Designing a minibinder against methylaspartate mutase

The surface covered here is a small patch on methylaspartate mutase from Marinobacter, where a histidine-bearing loop runs into the start of a helix. The binder is a helical protein of 69 residues. All structures and outcomes below come from a prediction model, and none has been measured in an assay.

Target sequence, possibly a single domain of the enzyme: MKKTCSKTVILGVAESDAHVVANKLIEARLEASGYEVVNLGACTPLSEFGQAYENHPESVAILIGTLNGHALQDLSDLLWMKQKFAVNCPVIVGGKLGLSPGKAQRVGQTLLNRGVDALINDIEDVLSYIQQGQYGLAKTG

Starting binder: MSEKEKQIVLELLETFIEKGKQGKFSKLELAAFQIAYDLIKEGNNTEDVVDELAYYSPDFGIERKRVLN

Folding the sequences together gives this model.
């Protein structure tokens, strides 16, 4: 029971994106940290992320990878997905949001305005982000 | 990518995995090589996998281009 905080993470790659190495590296790192990972794989539409959350409402985060430059299109309905499936955990997006820093920043701000809770590219920073939320909740609990 | 080229890539990955087991690469790099190997064996597109792997290991990217011409 000692690591049974039931820390489940839903993980996948955005709908138009077939990049799988990062997805598997992130999965392995999360598992090494004691998380149970529901890995939806590549080419995952938002409805499947929502369905996964409905099936795993204990999930502490939804992680969505995007490397192909289509994040705005793939994630355009994120607010609707969160509302429809009553998503209460953070939605964290990582990867490449544009070819230039200026475009990446504009895309990132748009995603934050549309329901992304954090833009984090480094898996160690993702783990810290999740832990800070879990640590605070467990302490105040 | 041809079946011959796929086999060359798998052999290169085996070499990099062996070097990683000897401590030549970080644990993360070793995991990436092992994952890429498995993904290719499972039928994922070899070019897509190794192009992505090069972001995590530039040394692999350079050597792959060298051996495939």
């Amino acid at each position: 029971m000692k690591k049974t905080c039931s820390k489940t993470v839903i993980l996948g790659v955005a709908e138009s994106d077939a990049h799988v190495v990062a997805n598997k590296l992130i999965e392995a790192r999360l598992e090494a940290s004691g998380y149970e990972v529901v890995n939806l794989g590549a080419c995952t539409p938002l409805s499947e992320f929502g369905q996964a959350y409905e099936n795993h409402p204990e999930s502490v985060a939804i992680l969505i990878g995007t490397l192909n430059g289509h994040a705005l299109q793939d994630l355009s309905d994120l607010l609707w997905m969160k509302q429809k499936f009553a998503v209460n955990c953070p939605v964290i997006v990582g990867g490449k949001l544009g070819l230039s820093p200026g475009k990446a920043q504009r895309v990132g701000q748009t995603l934050l305005n549309r329901g992304v809770d954090a833009l984090i590219n480094d898996i160690e920073d993702v783990l810290s982000y999740i832990q800070q939320g879990q640590y605070g909740l467990a302490k105040t609990g | 990518m041809s079946e011959k080229e796929k086999q060359i890539v798998l052999e290169l990955l085996e070499t990099f995995i062996e070097k990683g087991k000897q401590g030549k690469f970080s644990k993360l790099e070793l995991a990436a090589f092992q994952i890429a190997y498995d993904l290719i064996k499972e039928g994922n597109n070899t070019e897509d996998v190794v192009d992505e792997l090069a972001y995590y290991s530039p040394d692999f990217g350079i050597e792959r281009k060298r051996v495939l011409n």

On the target, Ala18 and His19 lie in the loop, with Lys96 on another loop nearby, while Val20, Val21, Ala22, Lys24 and Leu25 belong to the helix. The model cannot place the starting binder with confidence. Each step makes substitutions in the parent, the best design so far, and is judged against it.

Step 1. I35V/L39V/Y55E changes the binder's second and third helices, and predicted binding is stronger. The binder now has a defined position. In helix 2, Val35 rests against the target's Val21 and Lys24, and Val39 against Val20. In helix 3, Glu55 hydrogen-bonds to the target's His19. Nonpolar side chains thus meet the target's valines and a carboxylate meets its histidine, although no single substitution can be credited. This design becomes the parent.

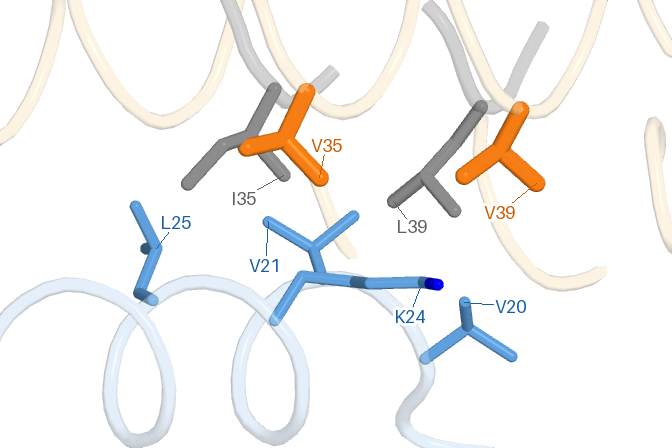
I35V and L39V beside Val20, Val21, Lys24 and Leu25, with old side chains in gray, new ones in orange and target residues in blue. Each close-up shows one of several predicted models, with close polar atoms joined by dashes; the text counts only contacts that most of the models share.

Step 2. With E52K, in helix 3, the design comes out far behind in the prediction. The parent's Glu52 lies against the target's His19 and Val21 and hydrogen-bonds to the backbone of Val20, Val21 and Ala22. The first turn of a helix has unpaired NH groups and a partial positive charge, a natural site for a carboxylate. Lysine brings the opposite charge and cannot accept those bonds, which probably explains why the model no longer places the binder reliably.

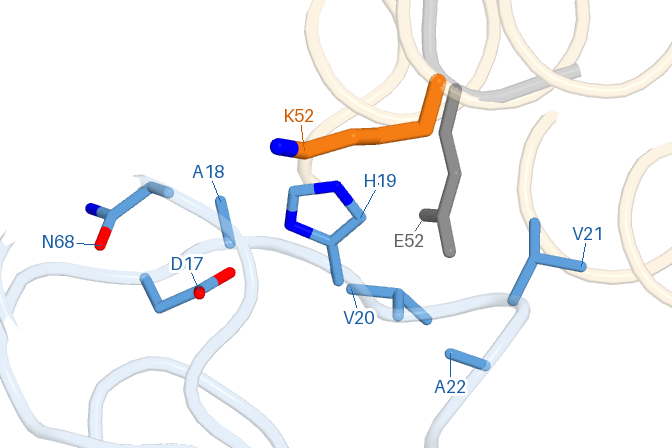
E52K laid onto the parent's pose, near target residues Asp17 to Ala22 and Asn68.

Step 3. A36M/N45I/E52F is far inferior by the score, and no dependable complex emerges. In the parent, Ala36 of helix 2 only grazes the target's Val21, and Asn45, in the following loop, grazes Val20. Phenylalanine at 52 has no way to make the glutamate's hydrogen bonds. That loss is the likeliest cause, though the added bulk at 36 or 45 may contribute.

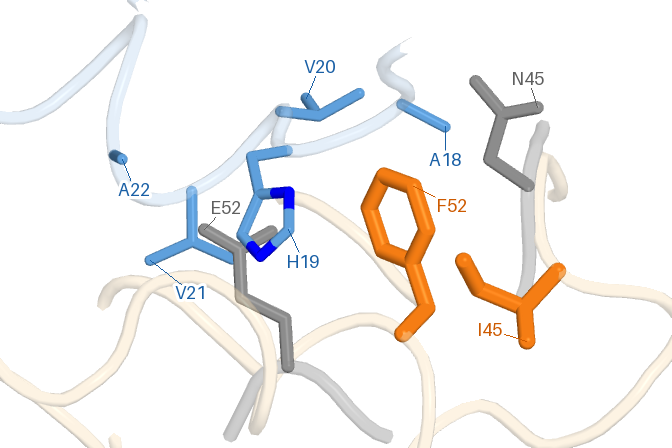
E52F and N45I laid onto the parent's pose, with target residues Ala18 to Ala22.

Step 4. Predicted binding is much weaker with A32G/E55P. Ala32, in helix 2, had made light contact with the target's Val21 and Leu25, and Glu55 had bonded to His19, but the variant's position is uncertain. Proline gives up that bond and tends to disrupt a helix, while glycine makes one more flexible. Either could be responsible.

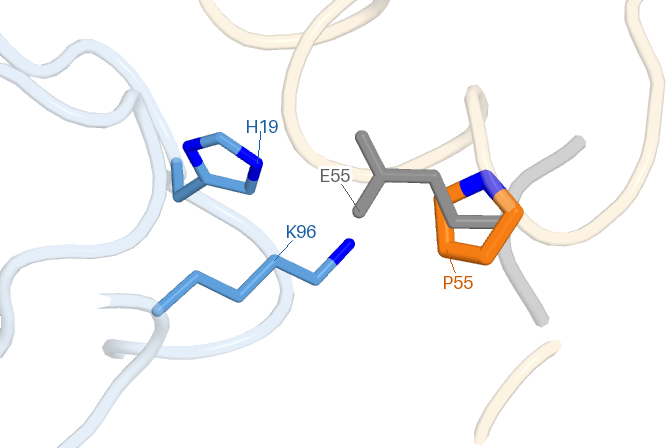
E55P laid onto the parent's pose, near the target's His19 and Lys96.

Step 5. D48N/F60W comes out ahead in the prediction. Asn48, in helix 3, sits against the target's Ala18 just as the aspartate did, now with a neutral amide that can donate a hydrogen bond. Position 60, in helix 4, has no consistent contact with the target as either phenylalanine or tryptophan. The contacts do not explain the gain. Both substitutions are carried forward.

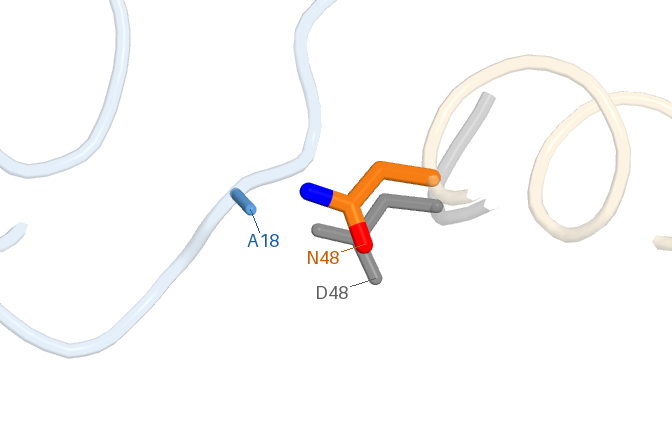
D48N next to the target's Ala18.

Step 6. V39L restores the original residue in helix 2 and is superior by the score. Valine reached only the target's Val20, whereas the longer leucine also covers Val21 and Lys24, whose hydrocarbon stem makes a useful nonpolar surface. The binder's Asn48 also gains a hydrogen bond to the backbone of Ala18. Leucine appears to fill this site better, suggesting that the gain in step 1 came from the other substitutions. Leu39 stays in the parent.

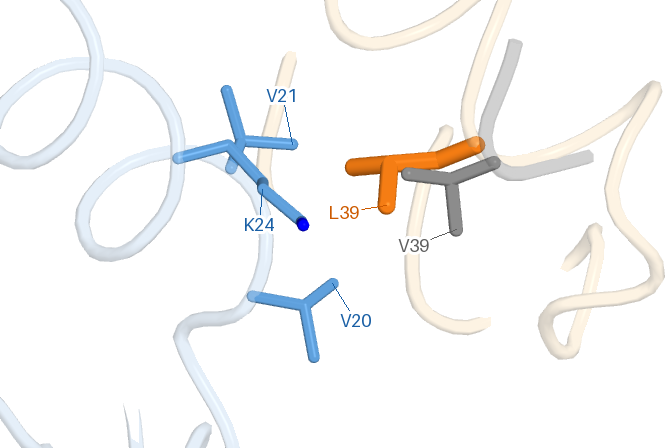
V39L with the target's Val20, Val21 and Lys24.

Step 7. N44E, in the loop between helices 2 and 3, leaves predicted binding about the same. Asparagine had no lasting contact with the target, and the longer glutamate reaches Val20. A charged side chain touching a valine may offer little, and a new contact need not be an improvement. The parent keeps Asn44.

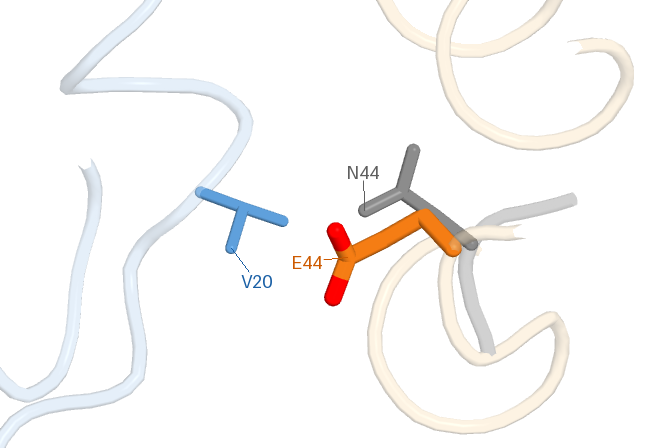
N44E beside the target's Val20.

Step 8. A32I makes predicted binding weaker. Alanine in this helix 2 position brushed the target's Val21 and Leu25. Isoleucine sits more firmly against Leu25, but the binder's Tyr56, in helix 3, loses its own contact with that leucine. The larger side chain seems to compete with the tyrosine for the same surface.

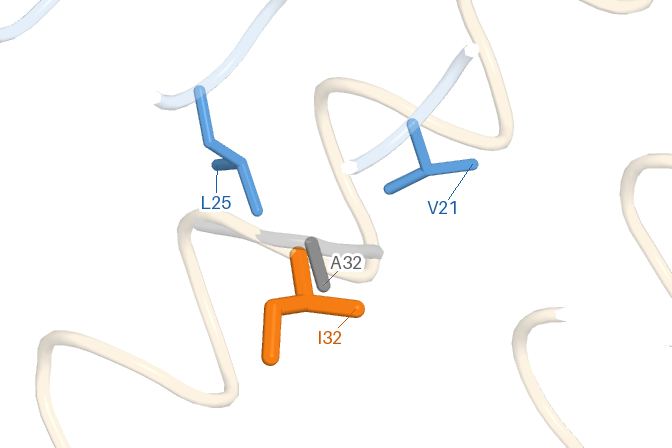
A32I with the target's Val21 and Leu25.

Step 9. The combination A32S/E52D/E55D falls far behind in the prediction, with no reliable placement on the target. Aspartate keeps the charge of glutamate but is one methylene shorter, so it may fail to reach the backbone of the target's Val20 to Ala22 from position 52, or His19 from position 55. Serine also puts a hydroxyl beside nonpolar Val21 and Leu25. These effects cannot be separated here.

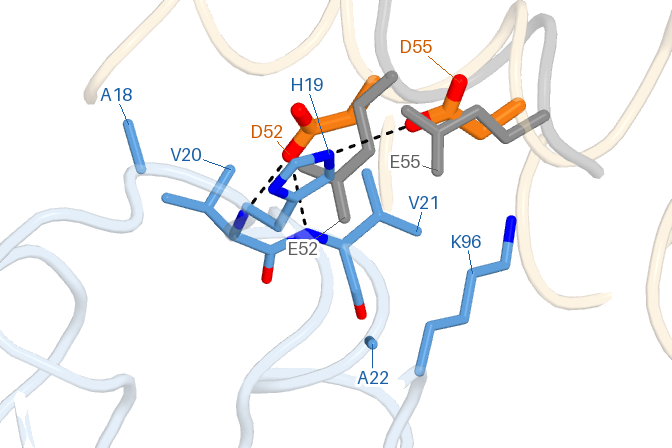
E52D and E55D with target residues Ala18 to Ala22 and Lys96.

Step 10. For E5Q/N44E/V67A, predicted binding is stronger. Glu44 again reaches the target's Val20, which asparagine did not, while position 5 in helix 1 and position 67 in helix 4 have no regular target contact before or after. Since N44E alone made no difference, the gain presumably involves the other substitutions or the combination, in a way the contacts do not reveal. All three enter the parent.

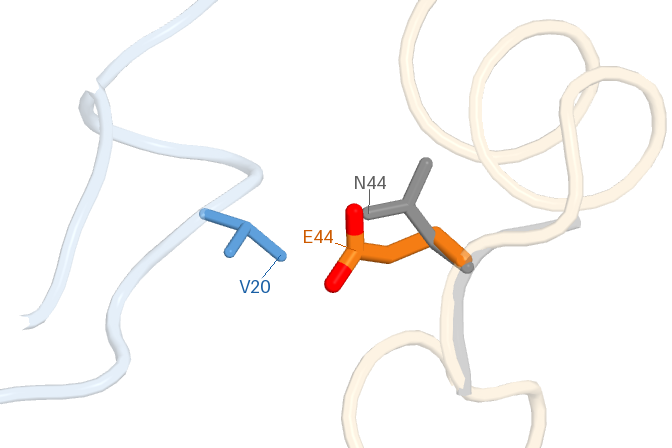
N44E and the target's Val20.

Step 11. L28Y/A31W, both in helix 2, is far inferior by the score. The original side chains only skimmed the target's Leu25. Tyr28 now presses against it, and Trp31 lies on the target's Ala28, but the binder's Tyr56 loses Leu25. As in step 8, extra bulk on this part of helix 2 comes with the loss of the tyrosine's contact, which suggests crowding.

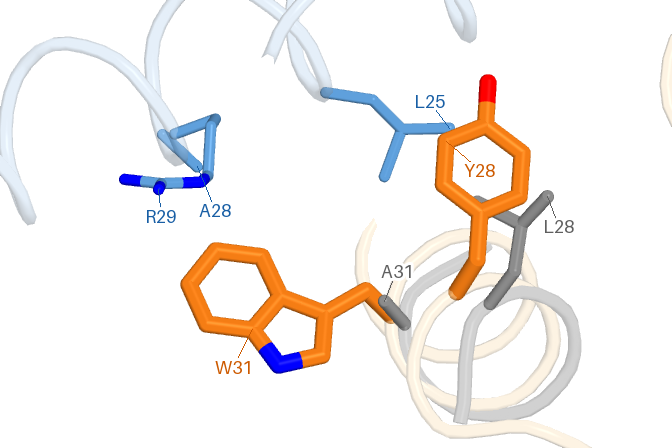
A31W and L28Y near the target's Leu25, Ala28 and Arg29.

Step 12. L39F/E52D gives much weaker predicted binding, and the model cannot settle on a complex. A rigid ring replaces the leucine that fitted against the target's Val20, Val21 and Lys24, and a shorter acid replaces the glutamate at the start of the target's helix. Both designs containing Asp52 fare badly, which casts suspicion on its reach, but neither tests it alone.

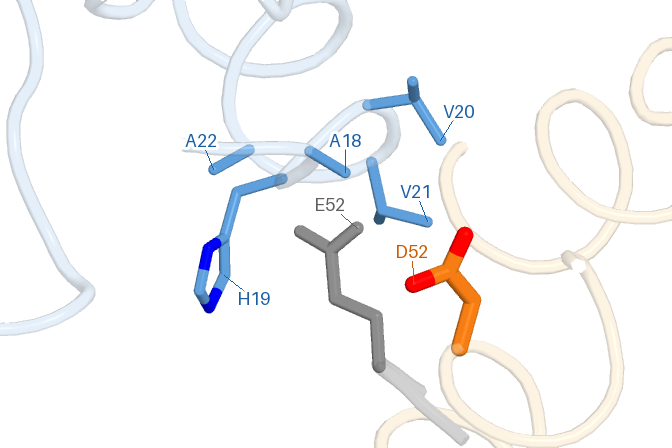
E52D laid onto the parent's pose, with target residues Ala18 to Ala22.

Step 13. V35G/L39I/E44L comes out far behind in the prediction and has no trustworthy position. In the parent, Val35 covers the target's Val21, Lys24 and Leu25, Leu39 covers Val20, Val21 and Lys24, and Glu44 touches Val20. Glycine removes a side chain from the middle of this nonpolar patch, and isoleucine branches closer to the backbone than leucine. A poorer fit is plausible, though the loop substitution may share the blame.

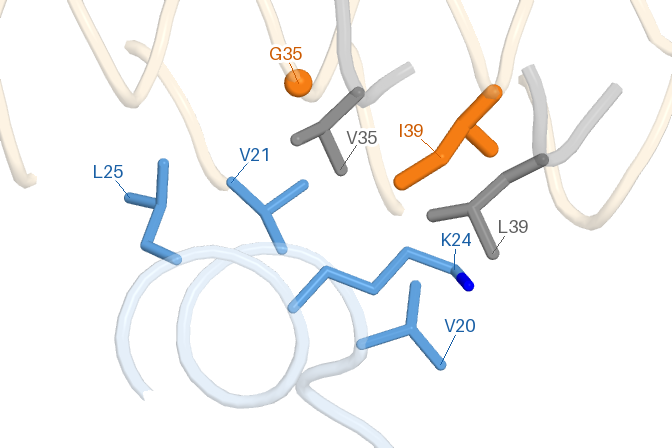
L39I and V35G with the target's Val20, Val21, Lys24 and Leu25.

Step 14. With A36G, in helix 2, the design is superior by the score. Ala36 has no persistent target contact in the current parent. Gly36 makes light contact with the target's Val21, and the binder's Leu53, in helix 3, now rests on that valine too. Removing a methyl group apparently lets Val21 settle deeper between the two helices, enough to outweigh glycine's usual cost to helix stability. Gly36 is carried forward.

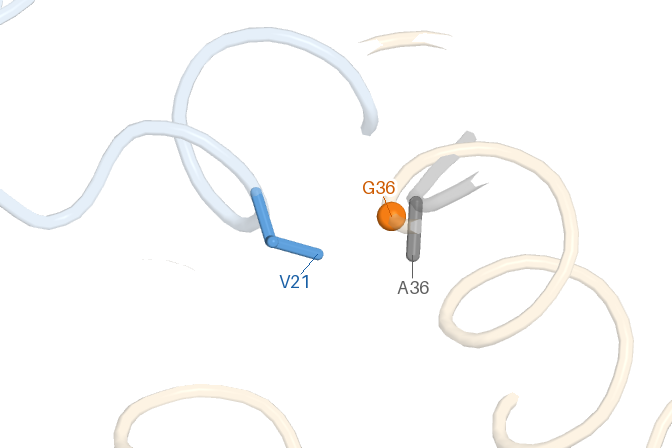
A36G beside the target's Val21.

Step 15. Predicted binding is far weaker with E52Y, and the binder's placement becomes uncertain. Tyrosine can form hydrogen bonds, but its hydroxyl is neutral and sits at the end of a bulky ring. It seems unable to stand in for a carboxylate that engages the backbone of the target's Val20, Val21 and Ala22 together.

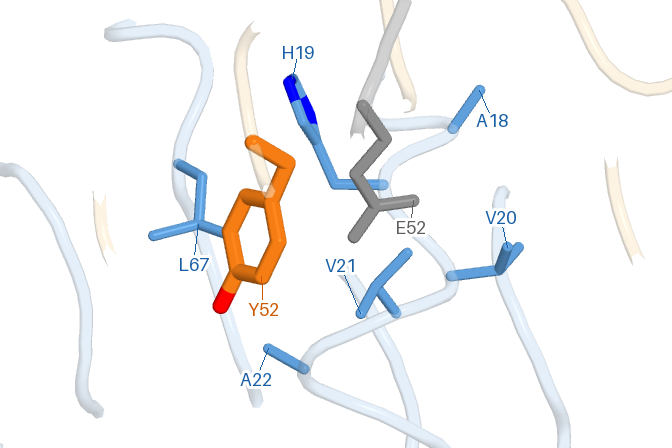
E52Y with target residues Ala18 to Ala22 and Leu67.

Step 16. L53K, in helix 3, is far inferior by the score. Leucine gave the target's Val21 a nonpolar partner, and with lysine the model finds no convincing arrangement. Burying a charge beside a valine is costly, and the substitution may also disturb the fit between the binder's own helices.

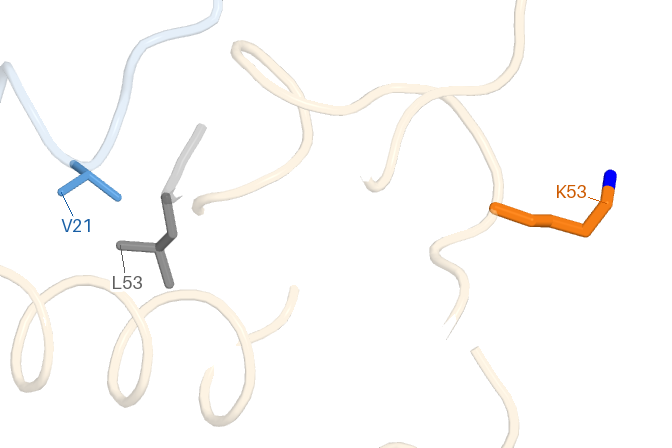
L53K laid onto the parent's pose, next to the target's Val21.

Step 17. K19E/E44Y comes out behind in the prediction. The binder's position 19, in helix 1, has no stable target contact with either charge. Tyr44 touches the target's Val20 as glutamate did, but the binder's Asn48 loses its hydrogen bond to the backbone of Ala18. The ring may shift the loop and the adjoining helix, although an effect of the charge reversal cannot be excluded.

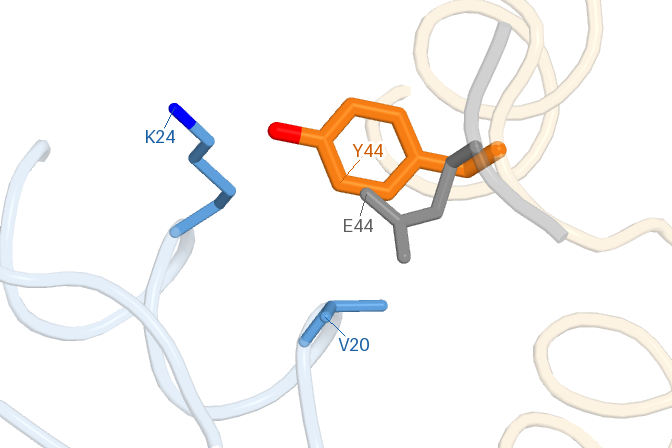
E44Y near the target's Val20 and Lys24.

Step 18. E52Q leads to weaker predicted binding. Glutamine still lies against the target's His19 and Val21 and still bonds to the backbone of Val20 and Val21, trading Ala22 for Ala18. The binder's Glu55, however, loses its hydrogen bond to His19. This is a milder setback than any other replacement at 52, suggesting that glutamate's length and shape preserve the arrangement while its charge adds to the predicted strength.

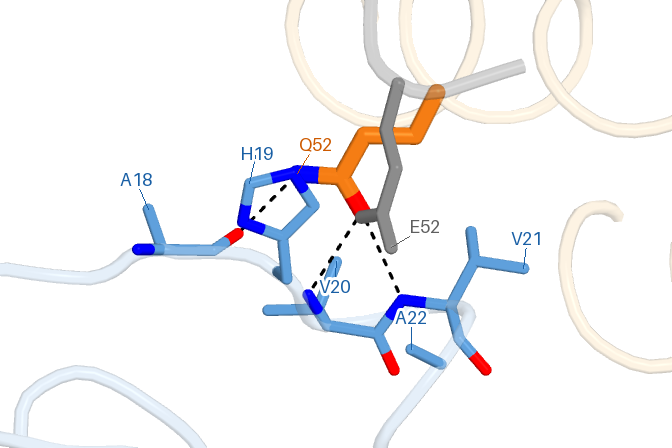
E52Q with target residues Ala18 to Ala22.

The best design is the one from step 14, which is far ahead of the start in the prediction and has a confidently modelled interface. It carries E5Q/I35V/A36G/N44E/D48N/Y55E/F60W/V67A.

Final binder: MSEKQKQIVLELLETFIEKGKQGKFSKLELAAFQVGYDLIKEGENTENVVDELAEYSPDWGIERKRALN

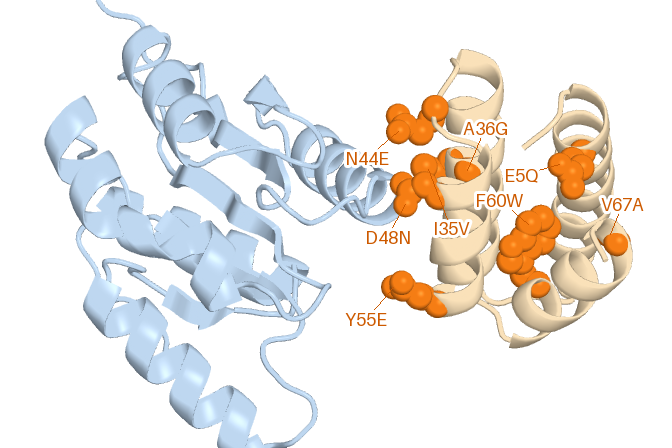
The whole final complex, with the target in pale blue, the binder in pale orange and side chains that differ from the start as orange spheres.

The predictions favor, above all, a glutamate at binder position 52 to cap the target's helix at Val20, Val21 and Ala22. Beside it, Asn48 bonds to the backbone of the target's Ala18 and Glu55 to His19, although neither of these substitutions was tested alone.

They also favor a close nonpolar fit around the target's Val21. The binder's Val35 and Leu39 span the surface from Val20 to Leu25, with leucine preferred over valine at 39. Leu53 meets Val21, Tyr56 meets both Val21 and Leu25, and Gly36 appears to leave room for the valine. Glu44 touches Val20 at the edge but brings no clear benefit by itself.

What the predictions disfavor is replacing Glu52, even with glutamine, putting lysine at 53, or adding bulk around positions 28, 31 and 32 that costs Tyr56 its contact with the target's Leu25. Glycine at 35 and proline at 55 also look risky, though each appears only alongside other substitutions.